Editing a minibinder against a YunG family protein

The starting design is a 71-residue helical minibinder that lays its second and third helices against a YunG family protein from Micromonospora.

Target sequence: MTPEKLAQQSVPLAIDLEMLRPVLRSGWGADTCDPHDVQDWHAGNPARGQCGVTALIIQDLLGGELILGEVLSGDAKIGYHYWNRLADGREVDLTADQFQRPEAVVGGQVQQRPPGPPRRCRRQYEILRHRVFAGLYGGESTRPAQP

Starting binder: QPPSMREYFERYLYGPGGKRYQPDLSPEERQLRNQYEIVQYLVENGIISREKAREMLRALIRLLIEIRRRR

Co-folded model of the target and the binder:
């Protein structure tokens, strides 16, 4: 068994990005939003303030790296943005649609994740993680394994 | 006597005393540790049954044994 074939073996948590995407998006709310962004959160922009908690959960389920970049509005830096680089090298940003003109993301460096639960947005992360895990695994008869 | 499933994972995927750090894990071993921790979360929070968790953990042990045999 080559390492590539072993890594591709079906495991109990065989989730791909397409299964994960709608479950994450349906789980976003004001209670999973970064408190610094909650005034901007609404159903018409459900991804707003969700990038950190979403990137952590994608890493929990799919592995890979966290990427940290900066958000500009025109020439002014207004914040930070998190997304993912999966083990196969593909970059994934499920919350990129949160940004409105003239907001743009620049840069991007691998960010190490400290062990344990996050210190920032911990409650938001725990709420969203539970929703996502329950949505993925809570109805076992409705989601058959795909090995 | 063979070790319990918990003792097996702690022996090979965690640092001394069951700490969460083991500095020489391969990428595959790190993925297995992550999946073990997710299964623990699912059962602790009532998302899956204890019986389902045991089934998942047995599958993870088979994968760990295969990975370790190649080292």
């Amino acid at each position: 068994m080559t390492p590539e074939k072993l890594a591709q073996q079906s495991v109990p948590l065989a989730i791909d990005l397409e299964m994960l995407r709608p479950v994450l998006r349906s789980g976003w709310g004001a209670d999973t939003c970064d408190p610094h962004d909650v005034q901007d959160w609404h159903a018409g922009n459900p991804a707003r303030g969700q990038c950190g908690v979403t990137a952590l959960i994608i890493q929990d389920l799919l592995g890979g790296e966290l990427i940290l970049g900066e958000v500009l509005s025109g020439d002014a830096k207004i914040g930070y943005h998190y997304w993912n680089r999966l083990a196969d090298g593909r970059e994934v940003d499920l919350t990129a649609d949160q940004f409105q003109r003239p907001e743009a993301v620049v840069g991007g460096q691998v960010q190490q994740r400290p062990p344990g639960p996050p210190r920032r947005c911990r409650r938001q992360y725990e709420i969203l993680r539970h929703r996502v895990f329950a949505g993925l695994y809570g109805g076992e008869s409705t989601r058959p394994a795909q090995p | 006597q063979p070790p319990s499933m918990r003792e097996y994972f702690e022996r090979y995927l965690y640092g001394p005393g069951g700490k969460r750090y083991q500095p020489d894990l391969s990428p595959e071993e790190r993925q297995l540790r992550n999946q073990y921790e997710i299964v623990q979360y699912l059962v602790e929070n009532g998302i899956i049954s204890r019986e389902k968790a045991r089934e998942m953990l047995r599958a993870l042990i088979r994968l760990l044994i295969e990975i370790r045999r190649r080292r």

The binder's Ile38, Tyr41, Leu42 and Ile47 gather around the target's Phe133, while its third helix runs past the target's Pro12 toward the N-terminus. Nothing here has been made or tested; all structures and binding effects are predictions. Each mutant is built from, and compared with, the best design so far, called the reference.

What do I48L, L60F and E66Q do together? Predicted affinity decreases sharply. In the reference, the binder's Leu60 rests on the target's Pro12, Ile48 grazes Tyr137 and Glu140, and Glu66 has no lasting partner. Phenylalanine may crowd Pro12, but the mutant cannot be placed reliably, so that is a guess.

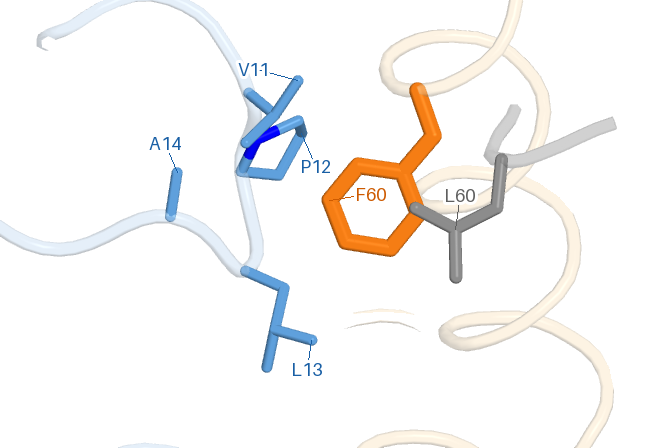
L60F near the target's Val11, Pro12 and Leu13, with the old side chain gray, the new one orange and target residues blue. In every panel, a dashed line is a polar contact in that particular model; the description keeps to bonds found in a majority of the models.

How about R11E, K19E and R50E? The combination is computed to be unfavorable, and its placement is uncertain. None of these binder residues holds a steady contact in the reference, so contacts offer no explanation. Three positive-to-negative swaps could alter the fold or the overall electrostatics.

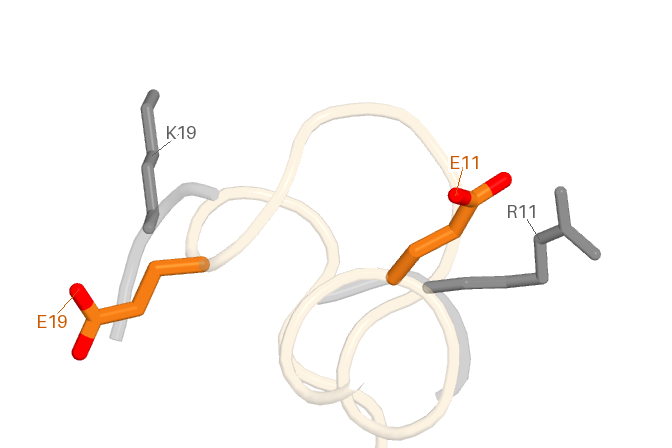
R11E and K19E overlaid on the reference pose, with no target residue close enough to draw.

What comes of I47V, I48T and R70Y? They are predicted to be very deleterious, with no dependable binding position. The binder's Ile47 had covered the target's His130, Phe133, Ala134 and Tyr137, and Arg70 had hydrogen-bonded to the backbone of Met1. Weakening both ends of the interface may be responsible.

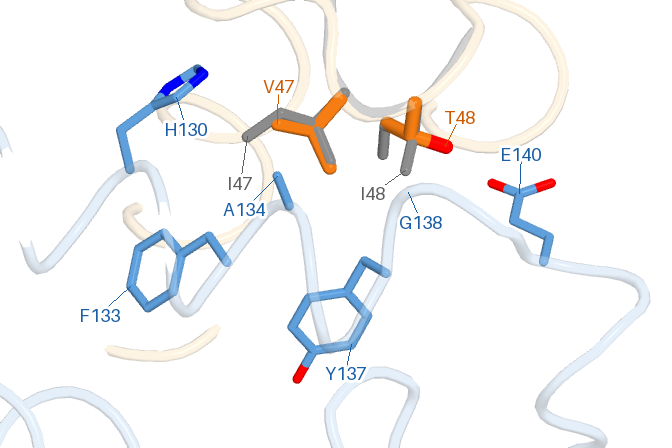
I47V and I48T overlaid on the reference pose, near the target's His130, Phe133, Ala134 and Tyr137.

And I47V with I48Y and L60Y? Again predicted affinity decreases steeply, and the pose is unresolved. The binder's loop loses a carbon at position 47 and gains a ring at 48, while another ring replaces the leucine facing the target's Pro12. Any of these could spoil the fit.

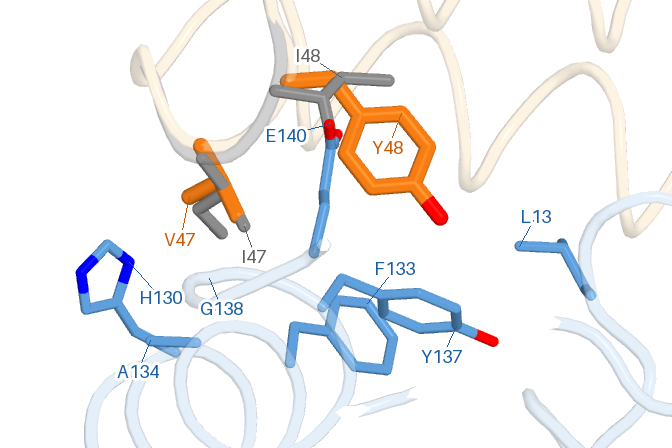
I47V and I48Y overlaid on the reference pose, beside the target's Phe133, Tyr137 and Glu140.

How does the binder take I48V, L60I and L63D? The set is predicted to be harmless. Its Val48 still brushes the target's Tyr137, Ile60 only skims Pro12, and Asp63 trades light contact with Leu6 and Gln9 for Ser10. The binder's Met56 also reaches Tyr137, perhaps compensating. The reference is unchanged.

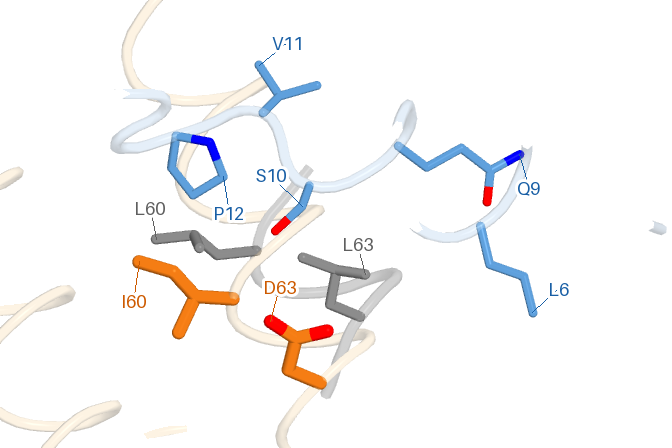
L63D and L60I alongside the target's Leu6, Gln9, Ser10 and Pro12.

What happens with N34Y, Q35V and M56I? They are computed to be highly unfavorable, and no trustworthy pose emerges. The binder's Asn34 had hydrogen-bonded to the backbone of the target's Asp60, Gln35 had met Val11 and Leu13, and Met56 had met Pro12. Valine and isoleucine branch near the backbone and may lack the reach of the originals.

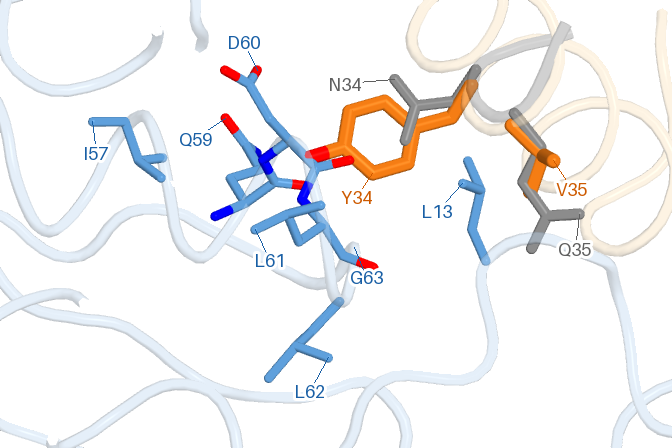
Q35V and N34Y overlaid on the reference pose, near the target's Leu13, Asp60 and Leu61.

What about L42V, N45L and L63V? Predicted affinity decreases, and the arrangement is in doubt. The binder's Asn45 and Leu63 had only glancing contacts, whereas Leu42 lay against the target's Phe133 and Tyr137. Shortening it is a plausible cause, though not an isolated one.

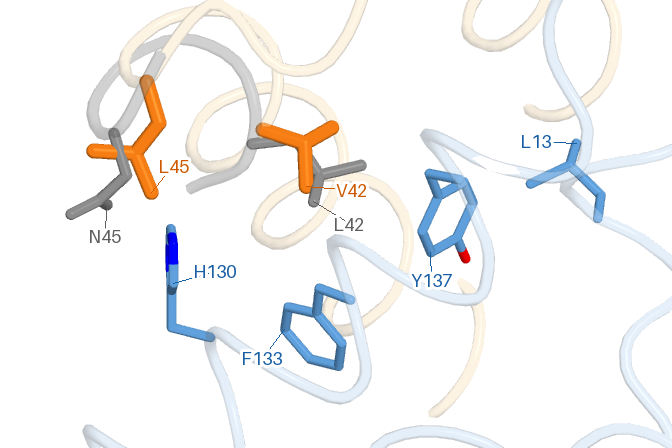
L42V and N45L with the target's Leu13, His130, Phe133 and Tyr137.

What does L63E do alone? It is predicted to be neutral and is not kept. The binder's leucine had merely grazed the target's Leu6 and Gln9, and glutamate finds no regular partner. The binder shifts, trading a few contacts for others. In this pose, position 63 seems peripheral enough to accept a charge.

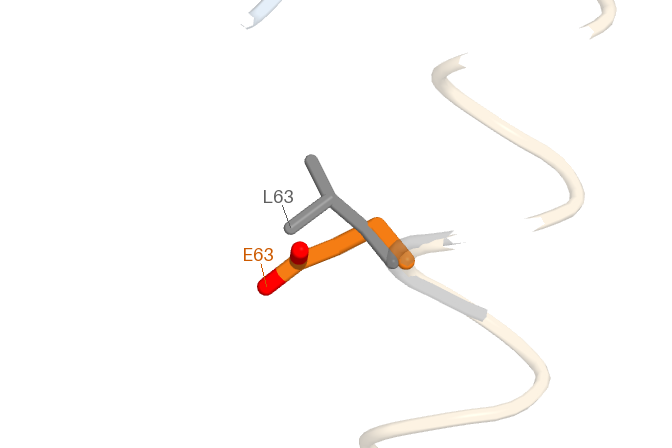
L63E with the old binder overlaid on the new pose, and no target residue close enough to draw.

And N34R? Predicted affinity increases greatly, making this mutant the reference. The asparagine's hydrogen bond to the target's Asp60 backbone gives way to an arginine lying along Asp60, Leu62 and Gly63. Its length probably helps cover this helix end, and its positive charge may suit the aspartate. The binder also repositions: its Ile38 reaches the target's Tyr137, and its Tyr41 now hydrogen-bonds to the backbone of His130.

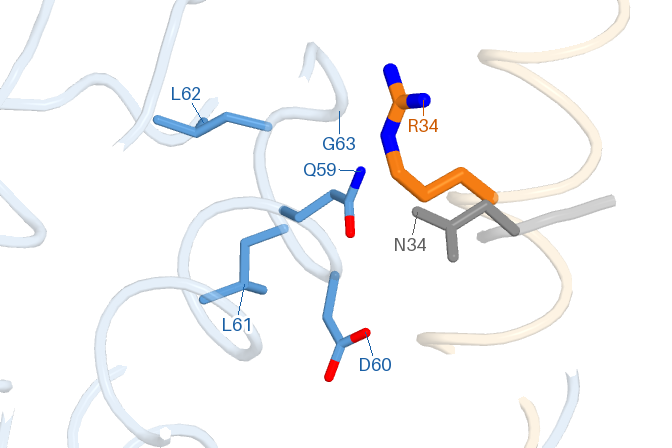
N34R beside the target's Asp60, Leu61, Leu62 and Gly63.

What follows from R34N, I47F and A59R? The mutant is computed to be strongly unfavorable. The binder's Asn34 regains its old hydrogen bond, Ile38 loses the target's Leu61 and Tyr137, Phe47 exchanges Tyr137 for His130, and Arg59 only brushes Ser10 through Pro12. Giving up Arg34 probably explains much of this, so the other edits are hard to judge.

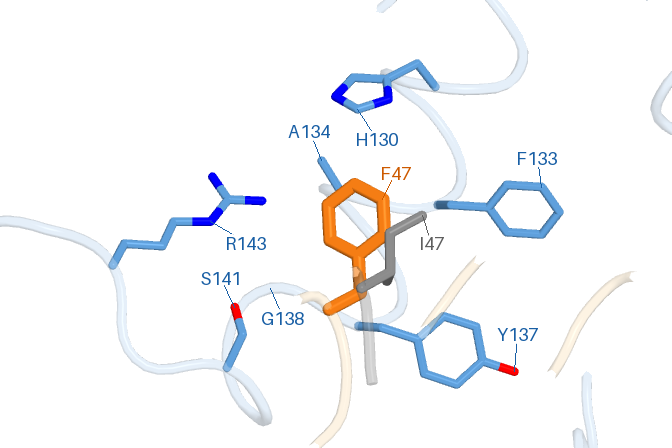
I47F among the target's His130, Phe133, Ala134 and Tyr137.

How do Q22F, E28A and I67V fare? They are predicted to be beneficial, and all three enter the reference. None of these binder positions had a steady contact. Now Ala28 sits against the target's Pro3, Val67 grazes it, and Phe22 remains unengaged. The pose shifts, bringing the binder's Pro27 to the target's Glu4, and its Gln31 and Gln35 to Val11. Removing a glutamate near Glu4 may permit a closer approach, though no edit can be credited alone.

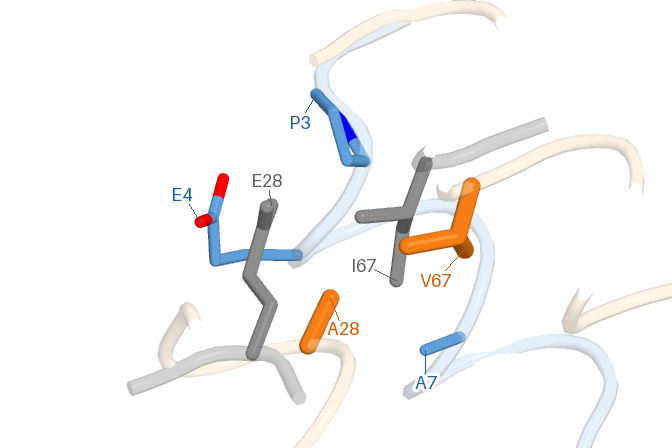
E28A and I67V near the target's Pro3, Glu4 and Ala7.

What is the effect of P27Q? It is predicted to be very harmful. The binder's proline had leaned on the target's Glu4, whereas glutamine just skims Ala87. The binder moves, its Ala28 leaving Pro3 and its Arg34 leaving Leu62. Proline's rigid ring probably sets the start of the second helix in a way that flexible glutamine cannot.

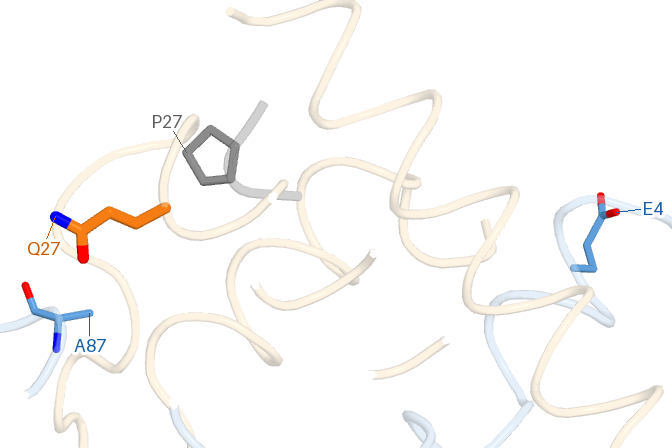
P27Q with the target's Glu4 and Ala87.

How about I38Y, M56V and R70I? Predicted affinity decreases heavily, with no settled pose. The binder's Ile38 had nestled among the target's Leu13, Leu61, Phe133 and Tyr137, where tyrosine may be too bulky. Valine also shortens the side chain facing Pro12 and Leu13, and isoleucine cannot supply arginine's hydrogen bond to Met1.

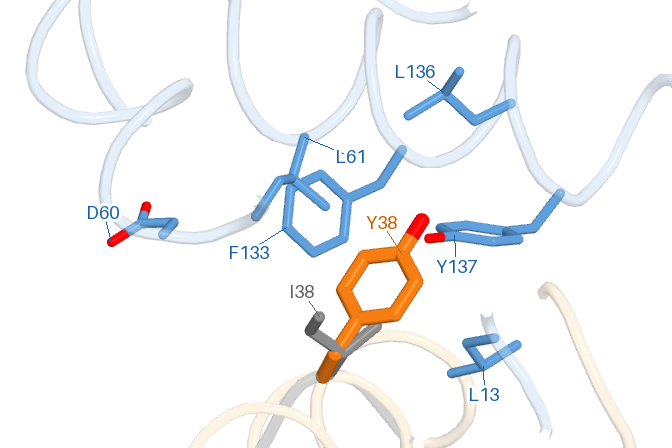
I38Y overlaid on the reference pose, among the target's Leu13, Leu61, Phe133 and Tyr137.

And A28Q, I38V and S49T? These are computed to be markedly unfavorable. The binder's Gln28 still meets the target's Pro3, Thr49 stays uninvolved, and Val38 keeps Leu13, Leu61 and Phe133 but loses Tyr137. The binder's Pro27, Gln31 and Leu42 lose contacts too. An underfilled pocket or crowding at position 28 could be the cause.

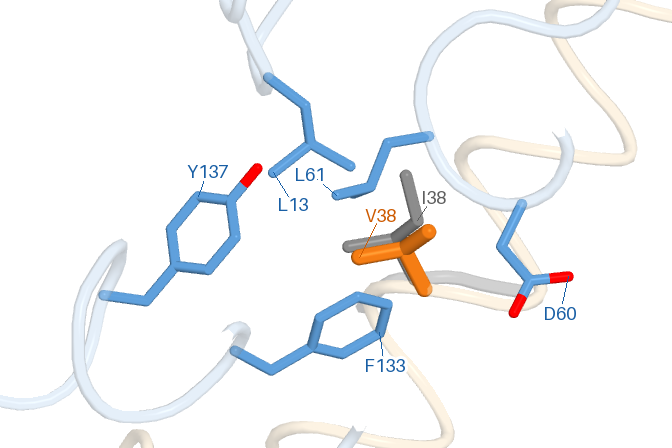
I38V with the target's Leu13, Leu61, Phe133 and Tyr137.

What do K19R, P27Q and Q31H bring? A large decrease in predicted affinity. Neither Arg19 nor Gln27 of the binder finds a steady partner, and position 31 moves from the target's Ala7 and Val11 to Leu62, which the binder's Arg34 leaves. P27Q is predicted to be very harmful by itself and could account for this.

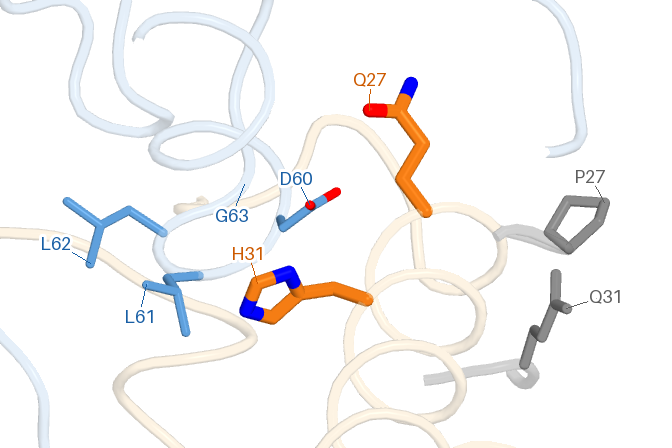
Q31H and P27Q with the old binder overlaid on the new pose, near the target's Asp60, Leu61 and Leu62.

What does L42M change? It is predicted to be strongly deleterious. The binder's methionine retains the target's Phe133 and Tyr137 but loses Leu13, and its Pro27, Gln31 and Arg34 each lose a contact. Both side chains are hydrophobic, so shape probably matters: leucine's forked tip appears to bridge these target residues better.

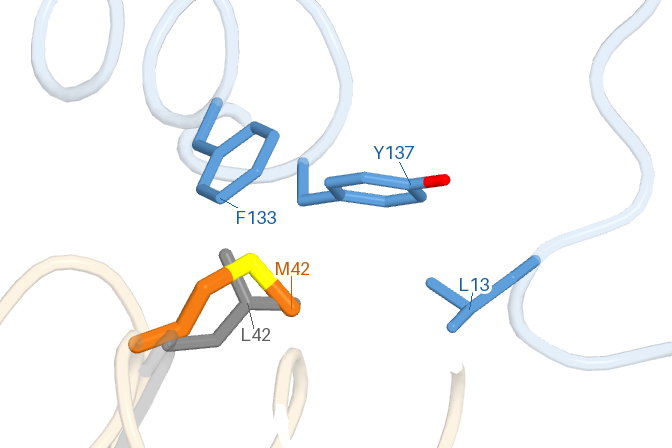
L42M beside the target's Leu13, Phe133 and Tyr137.

What comes of F22Y, Y41D and L42N? They are computed to be very unfavorable, leaving the placement uncertain. The binder's Phe22 had no regular contact, but Tyr41 had spanned the target's Arg129, His130 and Phe133, with Leu42 alongside. Short polar replacements probably leave this largely hydrophobic patch poorly covered.

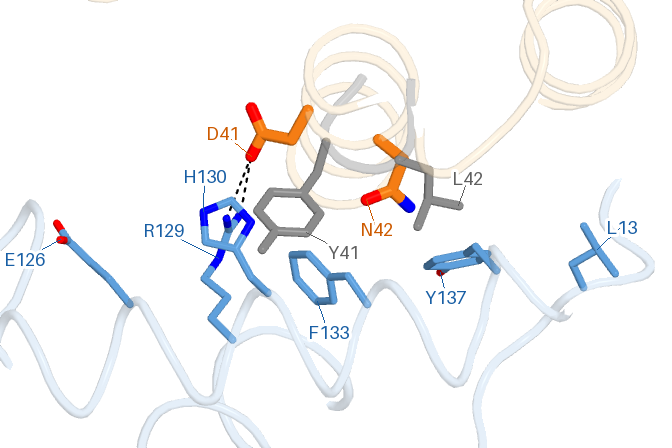
L42N and Y41D near the target's Leu13, Arg129, His130 and Phe133.

And Q31H by itself? Predicted affinity is about unchanged, so the reference stays. The binder's histidine keeps glutamine's contacts with the target's Ala7 and Val11 and adds Gln8, while its Ile38 loses Tyr137. This further points to P27Q as the trouble in the earlier mutant carrying both.

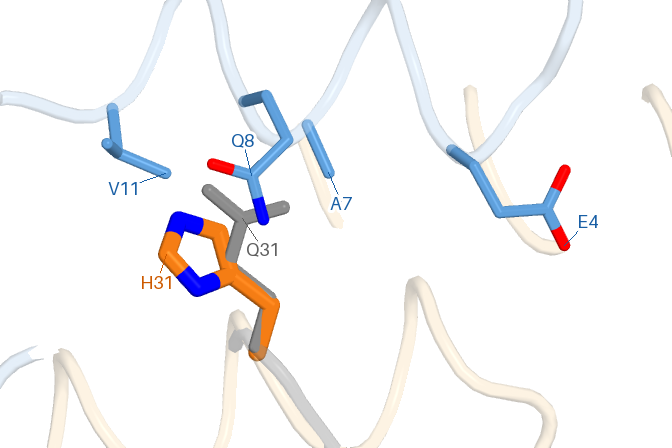
Q31H with the target's Glu4, Ala7, Gln8 and Val11.

The best design overall carries Q22F, E28A, N34R and I67V. It has a confidently modelled interface and much higher predicted affinity than the start.

Final binder: QPPSMREYFERYLYGPGGKRYFPDLSPAERQLRRQYEIVQYLVENGIISREKAREMLRALIRLLIEVRRRR

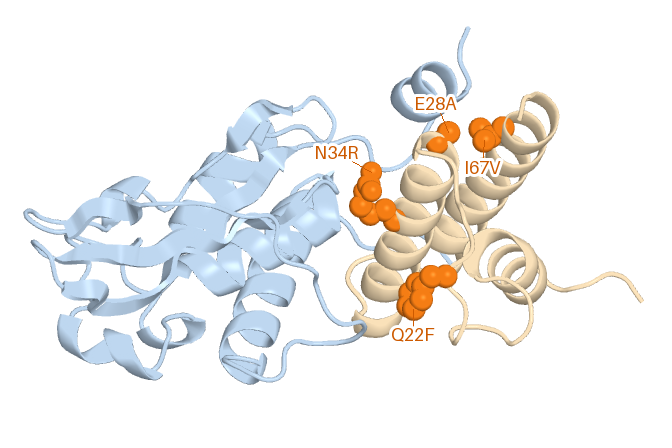
The final complex, with the target pale blue, the binder pale orange and the changed side chains as orange spheres.

Against this target, the predictions favor a hydrophobic center, with the binder's Ile38, Leu42 and Ile47 covering the patch formed by the target's Leu13, Leu61, Phe133 and Tyr137. Beside them, the binder's Tyr41 offers a ring and a hydrogen bond to the target's His130. The clearest single gain is the long, positive Arg34, lying along the target's Asp60 to Gly63.

Near the target's Pro3 and Glu4, the predictions favor a rigid proline at binder position 27 and, less certainly, a small residue at 28. Position 31 accepts glutamine or histidine. The binder's Met56 and Leu60 provide nonpolar cover for the target's Pro12. Position 63 tolerates acidic residues in the starting design, though its leucine meets the target's Leu6, Ser10 and Val11 in the final one.

The predictions argue directly against glutamine at binder position 27 and methionine at 42. On the weaker evidence of combined edits, they also discourage resizing Ile38 or Ile47, short polar residues at 41 and 42, aromatic rings at 60, and several positive-to-negative swaps at once.